# Reading a minibinder interface on alkylmercury lyase

The target is alkylmercury lyase from Actinomycetes, possibly a single domain of it: MELRVLAVPDCPNLPLLLHRLRRALPEALAGDVVVDTVRNEAQAARLGMHGSPTLLVDGRDPFAPSGDTPTGLASRTYRGADGHAEGAPSVAQLVDAVRSPRGGRTTAPPP

The starting design is a 75-residue minibinder: MLRDAFLELFRSPDGRPWEDYSAPPDEAGYLRAIAKARHMIRRPSTSPERRAVMRDHLRRLRVLLRAFRRREAAA

Predicted structure:
């Protein structure tokens, strides 16, 4: 499993995401998280960042909005179970995303 | 050397520790990030979780600023 975090420079929500991700990951996954800085719209499009910060699990965004949301550098919001908008997914959401990526499929089929 | 084990969970794309990824390009960038962190810590609407996170971030920024200043003085 490969975990990647995308964020713009000085993203104020990146520390919150990393803090929650630290709590969601078992220590056995040490060294598996890459944090990549996205500096322009072209990078956001290439890397699949739909707002800062974005988590990718095996190259896919487990919280991706449906359909037509463009990639970009804007601040991203996440909704918790109570419907409150936050700057990062909850610990519970992160645990679920890491344990059951892409609807429970962990082996990538040949595309 | 007893680094926070969770800091070692986060790497830059070239495999270096994450703390190098977030470094502002100059001292003014560090000072702006520090001021923003202090502001968020003081804001009454900031949740206890977010306030604690920003305190840790502020501590890290100060360590990184000291290292940046040493590198600039030695260059």
């Amino acid at each position: 499993m490969e975990l990647r975090v995308l964020a713009v420079p000085d993203c104020p929500n990146l520390p919150l995401l990393l803090h929650r991700l630290r709590r969601a990951l078992p220590e056995a996954l040490a060294g598996d998280v890459v944090v990549d800085t996205v500096r322009n719209e072209a990078q956001a499009a290439r890397l699949g960042m739909h707002g800062s910060p974005t988590l990718l699990v095996d190259g896919r965004d487990p919280f991706a909005p449906s359909g037509d949301t463009p990639t970009g550098l804007a601040s991203r919001t996440y909704r918790g179970a109570d419907g409150h908008a936050e700057g990062a997914p909850s610990v519970a959401q992160l645990v679920d995303a890491v344990r059951s990526p892409r609807g429970g499929r962990t082996t990538a089929p040949p595309p | 050397m007893l680094r926070d084990a969770f800091l070692e969970l986060f790497r830059s794309p070239d495999g270096r520790p994450w703390e190098d990824y977030s470094a502002p390009p100059d001292e003014a960038g560090y000072l702006r990030a520090i001021a923003k962190a202090r502001h968020m810590i003081r804001r009454p609407s900031t949740s206890p979780e977010r306030r604690a996170v920003m305190r840790d971030h502020l501590r890290r920024l100060r360590v990184l600023l000291r290292a940046f200043r040493r590198r600039e003085a030695a260059a």

The site has two main parts. Along a target strand, around V33 to T37, lie the binder's first loop and helix 2, with helix 1 nearby at target R22 and A30. Binder helices 3 and 4 cover target P12 and the helical face that follows it, including P15, L16, H19 and R20.

Every structure and binding effect here comes from computation, not measurement. Each design is compared with the reference, meaning the best design up to that point. Residues belong to the binder unless labelled as the target's.

## The first loop and the start of helix 4

The first design is F10G+R11G+P13A. In the reference, F10 rests against target L18, V33 and V35, R11 makes backbone hydrogen bonds to target V33 and V35, and P13 sits on target V34 and D36. Computed binding goes down, and no reliable bound arrangement emerges. Losing the ring while making the loop more flexible is a plausible cause, though the mutations cannot be separated.

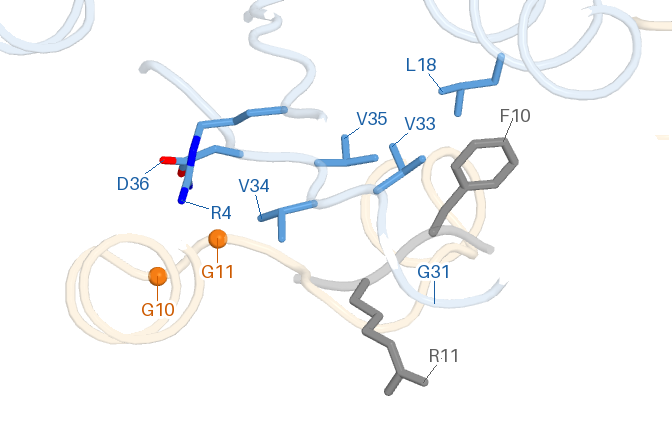
F10G and R11G overlaid on the reference pose near target L18, V33 and V35, with old side chains gray, new ones orange and target residues blue. These views use one predicted model apiece and draw its polar contacts as dashes; the description keeps to bonds found in a majority of the models.

R11M+E49W+R50N alters the strand-pairing residue and two positions in helix 4. E49 lies against target L16 and H19 and forms salt bridges with target R20 and R23, while R50 hydrogen-bonds to target N13. This design is far inferior by the score. It cannot be placed with confidence, so I can only suspect that a bulky indole is a poor substitute for an acid facing arginines.

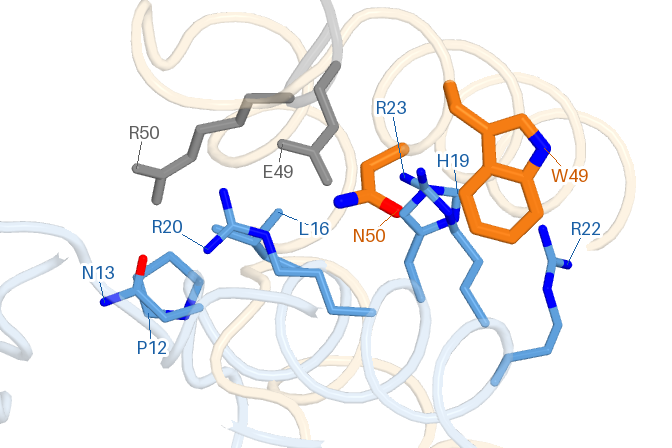
E49W and R50N overlaid on the reference pose near target N13, R20 and R23.

F10R alone puts a charge where the ring meets target L18, V33 and V35. The modelled interaction gets weaker. R10 finds no lasting partner, the binder shifts, and both the R11 backbone bonds and the contact of F6 with target R22 disappear. E19 and Y21 now touch target L18. A hydrophobic residue at position 10 seems to hold the loop in register with the strand.

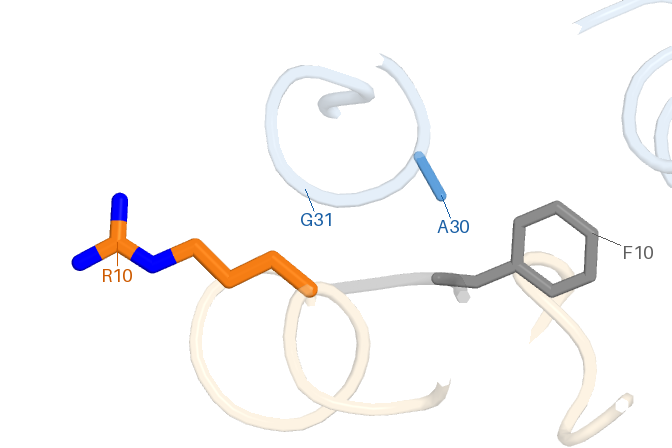
F10R near target A30 and G31, with the old binder overlaid on the new pose.

## Around target P12 and T37

In M40I+R50M, the outgoing methionine touches target P12 from helix 3, and the outgoing arginine bonds to target N13. Computed binding goes up, and this becomes the reference. I40 keeps the proline contact, M50 settles against target P12 and L16, and M54 also reaches that proline. Nonpolar coverage probably outweighs the lost hydrogen bond and a new proximity between E49 and the like-charged target E86. Neither mutation can be credited individually.

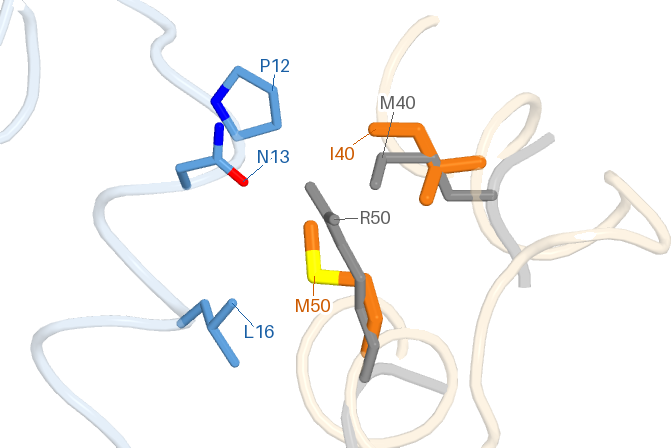
R50M and M40I beside target P12, N13 and L16.

Next comes D20E+S22M+Y30F. S22 in helix 2 only grazes target T37, while D20 (helix 2) and Y30 (helix 3) have no consistent target contact. The result is superior by the score, so all three mutations join the reference. M22 reaches target A7, L14, V35 and T37, and F10 picks up target R22. Since E20 and F30 stay off the interface, methionine filling a largely nonpolar patch is the likeliest explanation, although it is not tested alone.

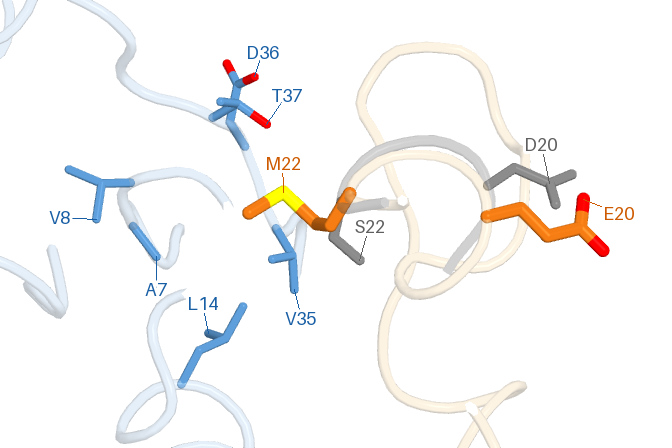
S22M and D20E with target A7, L14, V35 and T37.

M22N+M54Q+A67R replaces that methionine, along with M54 over target P12 and P15, and A67, a helix 4 residue outside the interface. The modelled interaction weakens. N22 hydrogen-bonds to target T37 and Q54 to the backbone of target P12, R67 stays unengaged, and F10 loses target R22. Amides must shed water to form such bonds, which may be why they fail to replace the nonpolar packing.

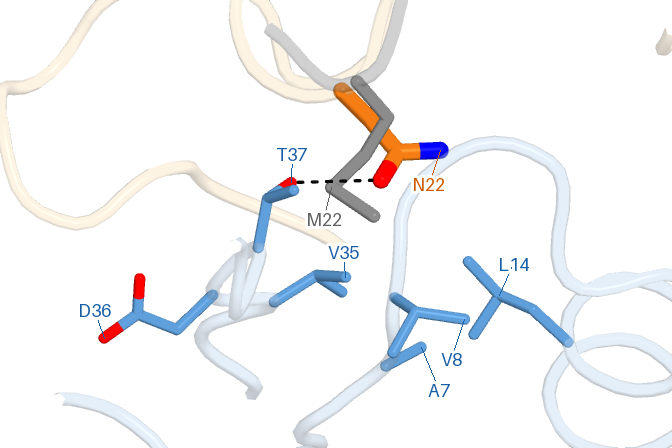
M22N with target A7, L14, V35 and T37.

## Helix 1 and the adjoining loop

A5E+L9M changes two helix 1 residues: A5 has no regular partner, and L9 touches target R22 and A30. Computed binding is essentially unchanged, and the reference stays. M9 extends to target L25, while E5 lands near the like-charged target E27. A gain and a penalty may cancel, or neither may matter much.

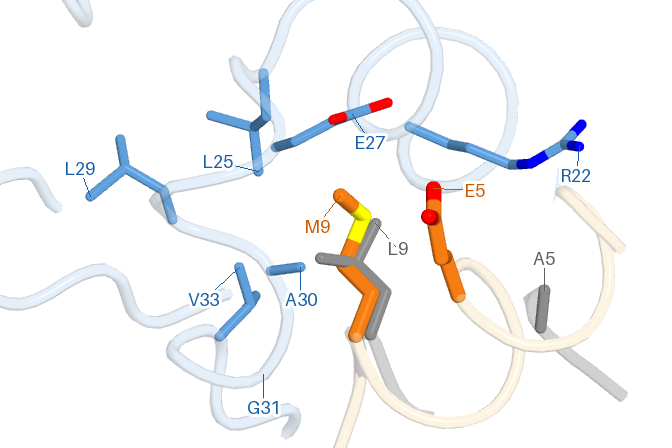
L9M and A5E near target R22, L25, E27 and A30.

With F6Y+F10I, the residues replaced are F6, lying against target R22, and F10, which in this reference spans target L18, L21, R22, V33 and V35. The design is about level by the score and is not kept. Y6 adds target A30, while I10 retains target L18, V33 and V35. Those hydrophobic contacts may be what matters most at position 10.

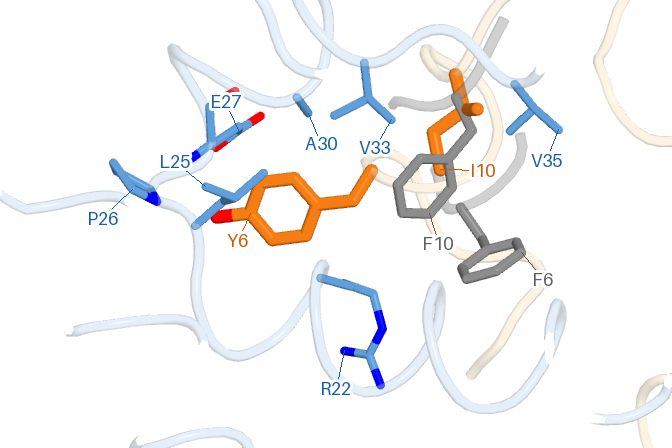
F10I and F6Y near target R22, A30, V33 and V35.

F6Y by itself adds a hydroxyl to the ring on target R22. The modelled interaction stays much the same, so F6 remains. Y6 keeps that contact, although M22 loses target A7 and E49 its salt bridge to target R23. With tyrosine roughly neutral alone, the isoleucine in the previous design also looks tolerated.

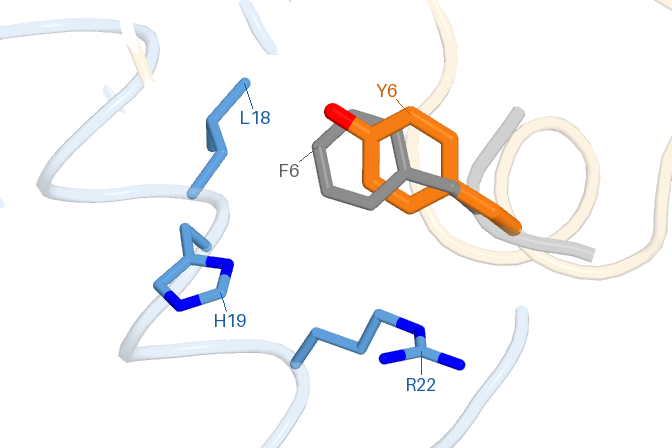
F6Y beside target L18, H19 and R22.

F6L+P13L+I40T involves separate patches: F6 on target R22, P13 on target V34 and D36, and I40 on target P12. Computed binding falls sharply. None of the new side chains holds a contact, R11 loses its bond to target V33, and K36 leaves target P12, though W18 gains target P15. Loosening several supports together probably unseats the binder.

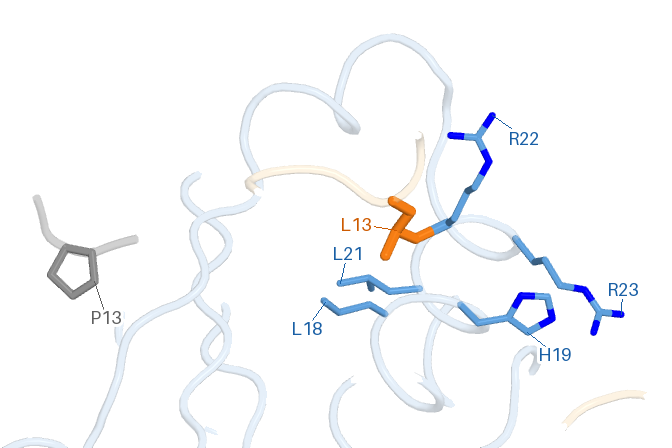
P13L with target L18, H19 and R22, the old binder overlaid on the new pose.

F6Y+F10G+R11F combines the tyrosine at target R22 with mutations of the ring on target L18, V33 and V35 and of its strand-pairing neighbor. It is inferior by the score. Y6 disengages, G10 merely brushes target L18, F11 bonds only to target V35, and Y21 lets go of target D36. Given the earlier results, the missing side chain at position 10 is my main suspect, but R11F may contribute.

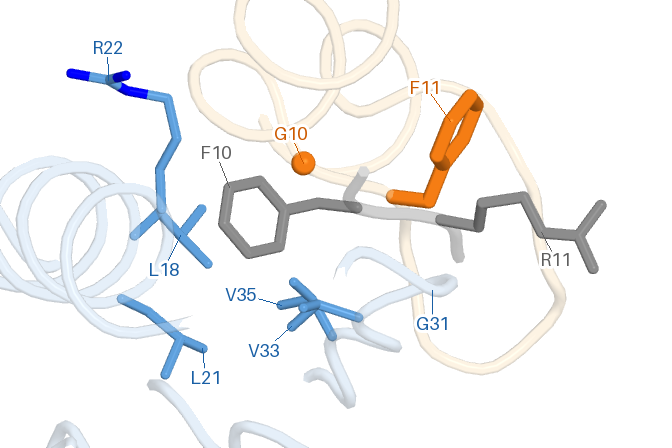
R11F and F10G near target L18, V33 and V35.

## The helical face and the strand edge

E49R+M54L reverses the charge facing target R20, R23 and E86, and puts a branched side chain where methionine covers target P12 and P15. The modelled interaction gets much weaker, with no trustworthy placement of the binder. Repulsion from the arginines could outweigh any relief near target E86. Both replacements of E49 remove the acid and accompany large losses, but neither is tested alone.

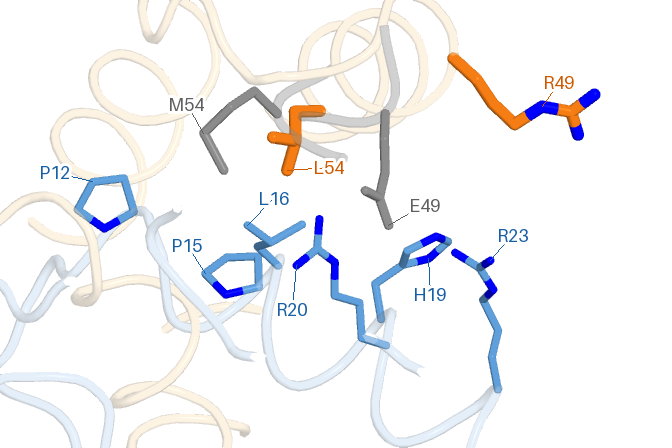
E49R and M54L overlaid on the reference pose near target P15, R20 and R23.

In F10K+M50Y, lysine replaces the ring on the patch around target L18 and V33, and tyrosine replaces a methionine touching target L16. Computed binding drops. Y50 looks well connected, resting on target P12 and L16 and hydrogen-bonding to target N13 and the proline's backbone. However, K10 has no stable contact, and R11, P13 and M22 lose target V33, V34 and A7 respectively. The resemblance to F10R suggests that charge at position 10 disrupts the loop.

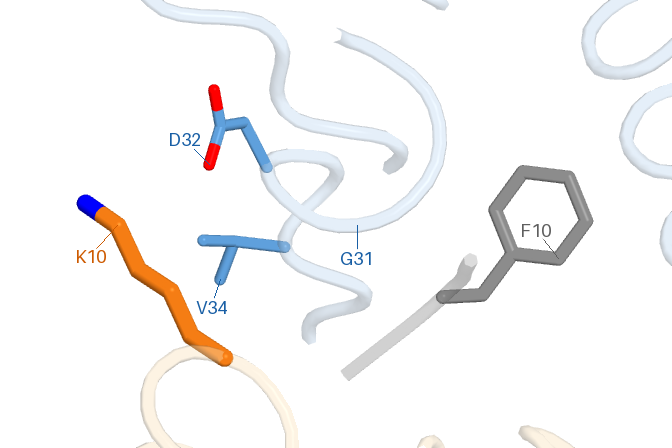
F10K near target G31, D32 and V34, with the old binder overlaid on the new pose.

L9W+S12F enlarges L9, which meets target R22 and A30, and loop residue S12, which skims target V34 and V35. By the score, the design is inferior. W9 adds target L25 and E27 plus a backbone bond to target G31, and F12 leans on target V35. Meanwhile W18 loses target L14 and V35, and M22 loses target A7. The added bulk seems to gain its contacts at the expense of helix 2.

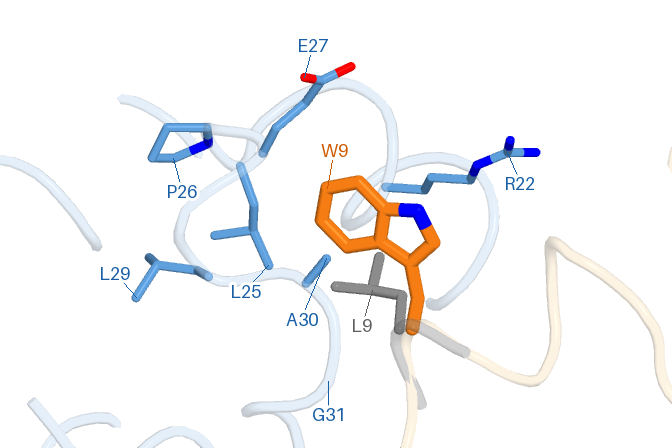
L9W among target R22, L25, E27, A30 and G31.

V53Y mutates the helix 4 valine nestled among target P15, L16 and H19. Computed binding goes down steeply, and no dependable pose is found. Here a single mutation is responsible, probably because tyrosine is too large for the space between the helices.

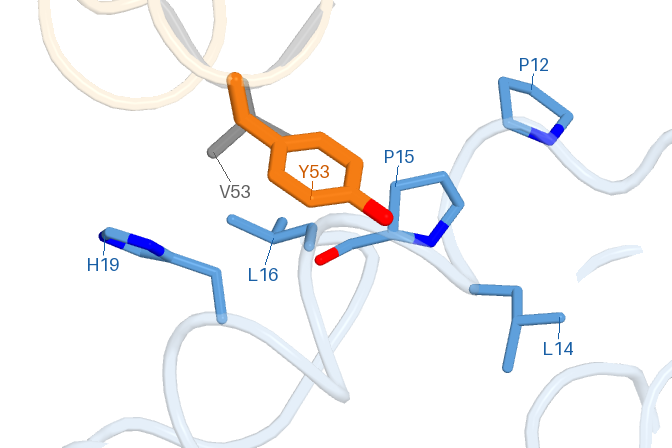
V53Y overlaid on the reference pose at target P15, L16 and H19.

## Helix 2 and its surroundings

W18V+Y21N+H57V shrinks three aromatic residues. W18 covers target L14, L18 and V35, Y21 touches and hydrogen-bonds to target D36, and H57 in helix 4 meets target P15. The modelled interaction becomes weaker. V18 keeps only target V35, N21 bonds to target T37, and V57 still reaches the proline. M22 also loses target A7 and T37, and F10 loses target R22. Thinner packing along helix 2 is a reasonable reading.

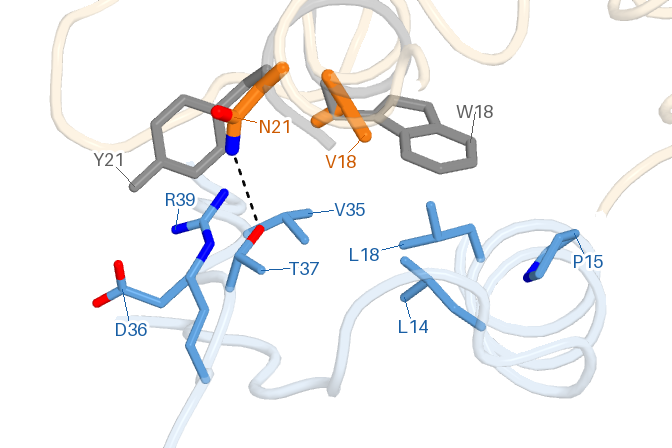
Y21N and W18V near target L14, L18, V35, D36 and T37.

E19Y replaces a helix 2 glutamate that has no persistent target contact. Computed binding goes up, and the mutation is kept. Y19 does not engage the target either; elsewhere, F6 gains target H19 and M22 loses target L14. These contacts do not explain the gain.

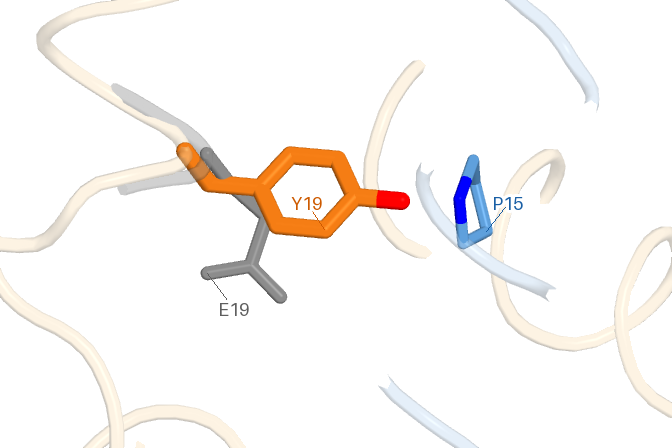
E19Y with target P15.

## The whole interface

The best design carries E19Y+D20E+S22M+Y30F+M40I+R50M. It is far superior to the start by the score, and its interface is confidently predicted.

Its sequence is: MLRDAFLELFRSPDGRPWYEYMAPPDEAGFLRAIAKARHIIRRPSTSPEMRAVMRDHLRRLRVLLRAFRRREAAA

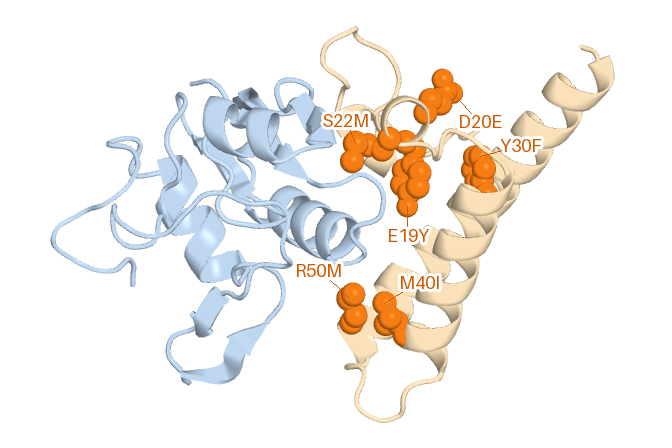
The final complex, with the target pale blue, the binder pale orange and side chains that differ from the start as orange spheres.

Along the strand, the predictions favor a hydrophobic residue at position 10, phenylalanine or apparently isoleucine, with the backbone of residue 11 paired to target V33 and V35 and P13 retained. They also favor keeping the aromatics W18 and Y21, with methionine at 22, although that evidence comes from combined mutations.

On the helical face, they favor nonpolar coverage of target P12, P15 and L16 by I40, M50 and M54, a compact valine at 53, and probably an acid at 49 facing target R20. Helix 1 tolerates modest changes such as F6Y. The things to avoid are positive charge or glycine at 10, a large ring at 53, and probably amides at 22 and 54 or added bulk at 9 and 12, where new contacts come at the cost of existing packing.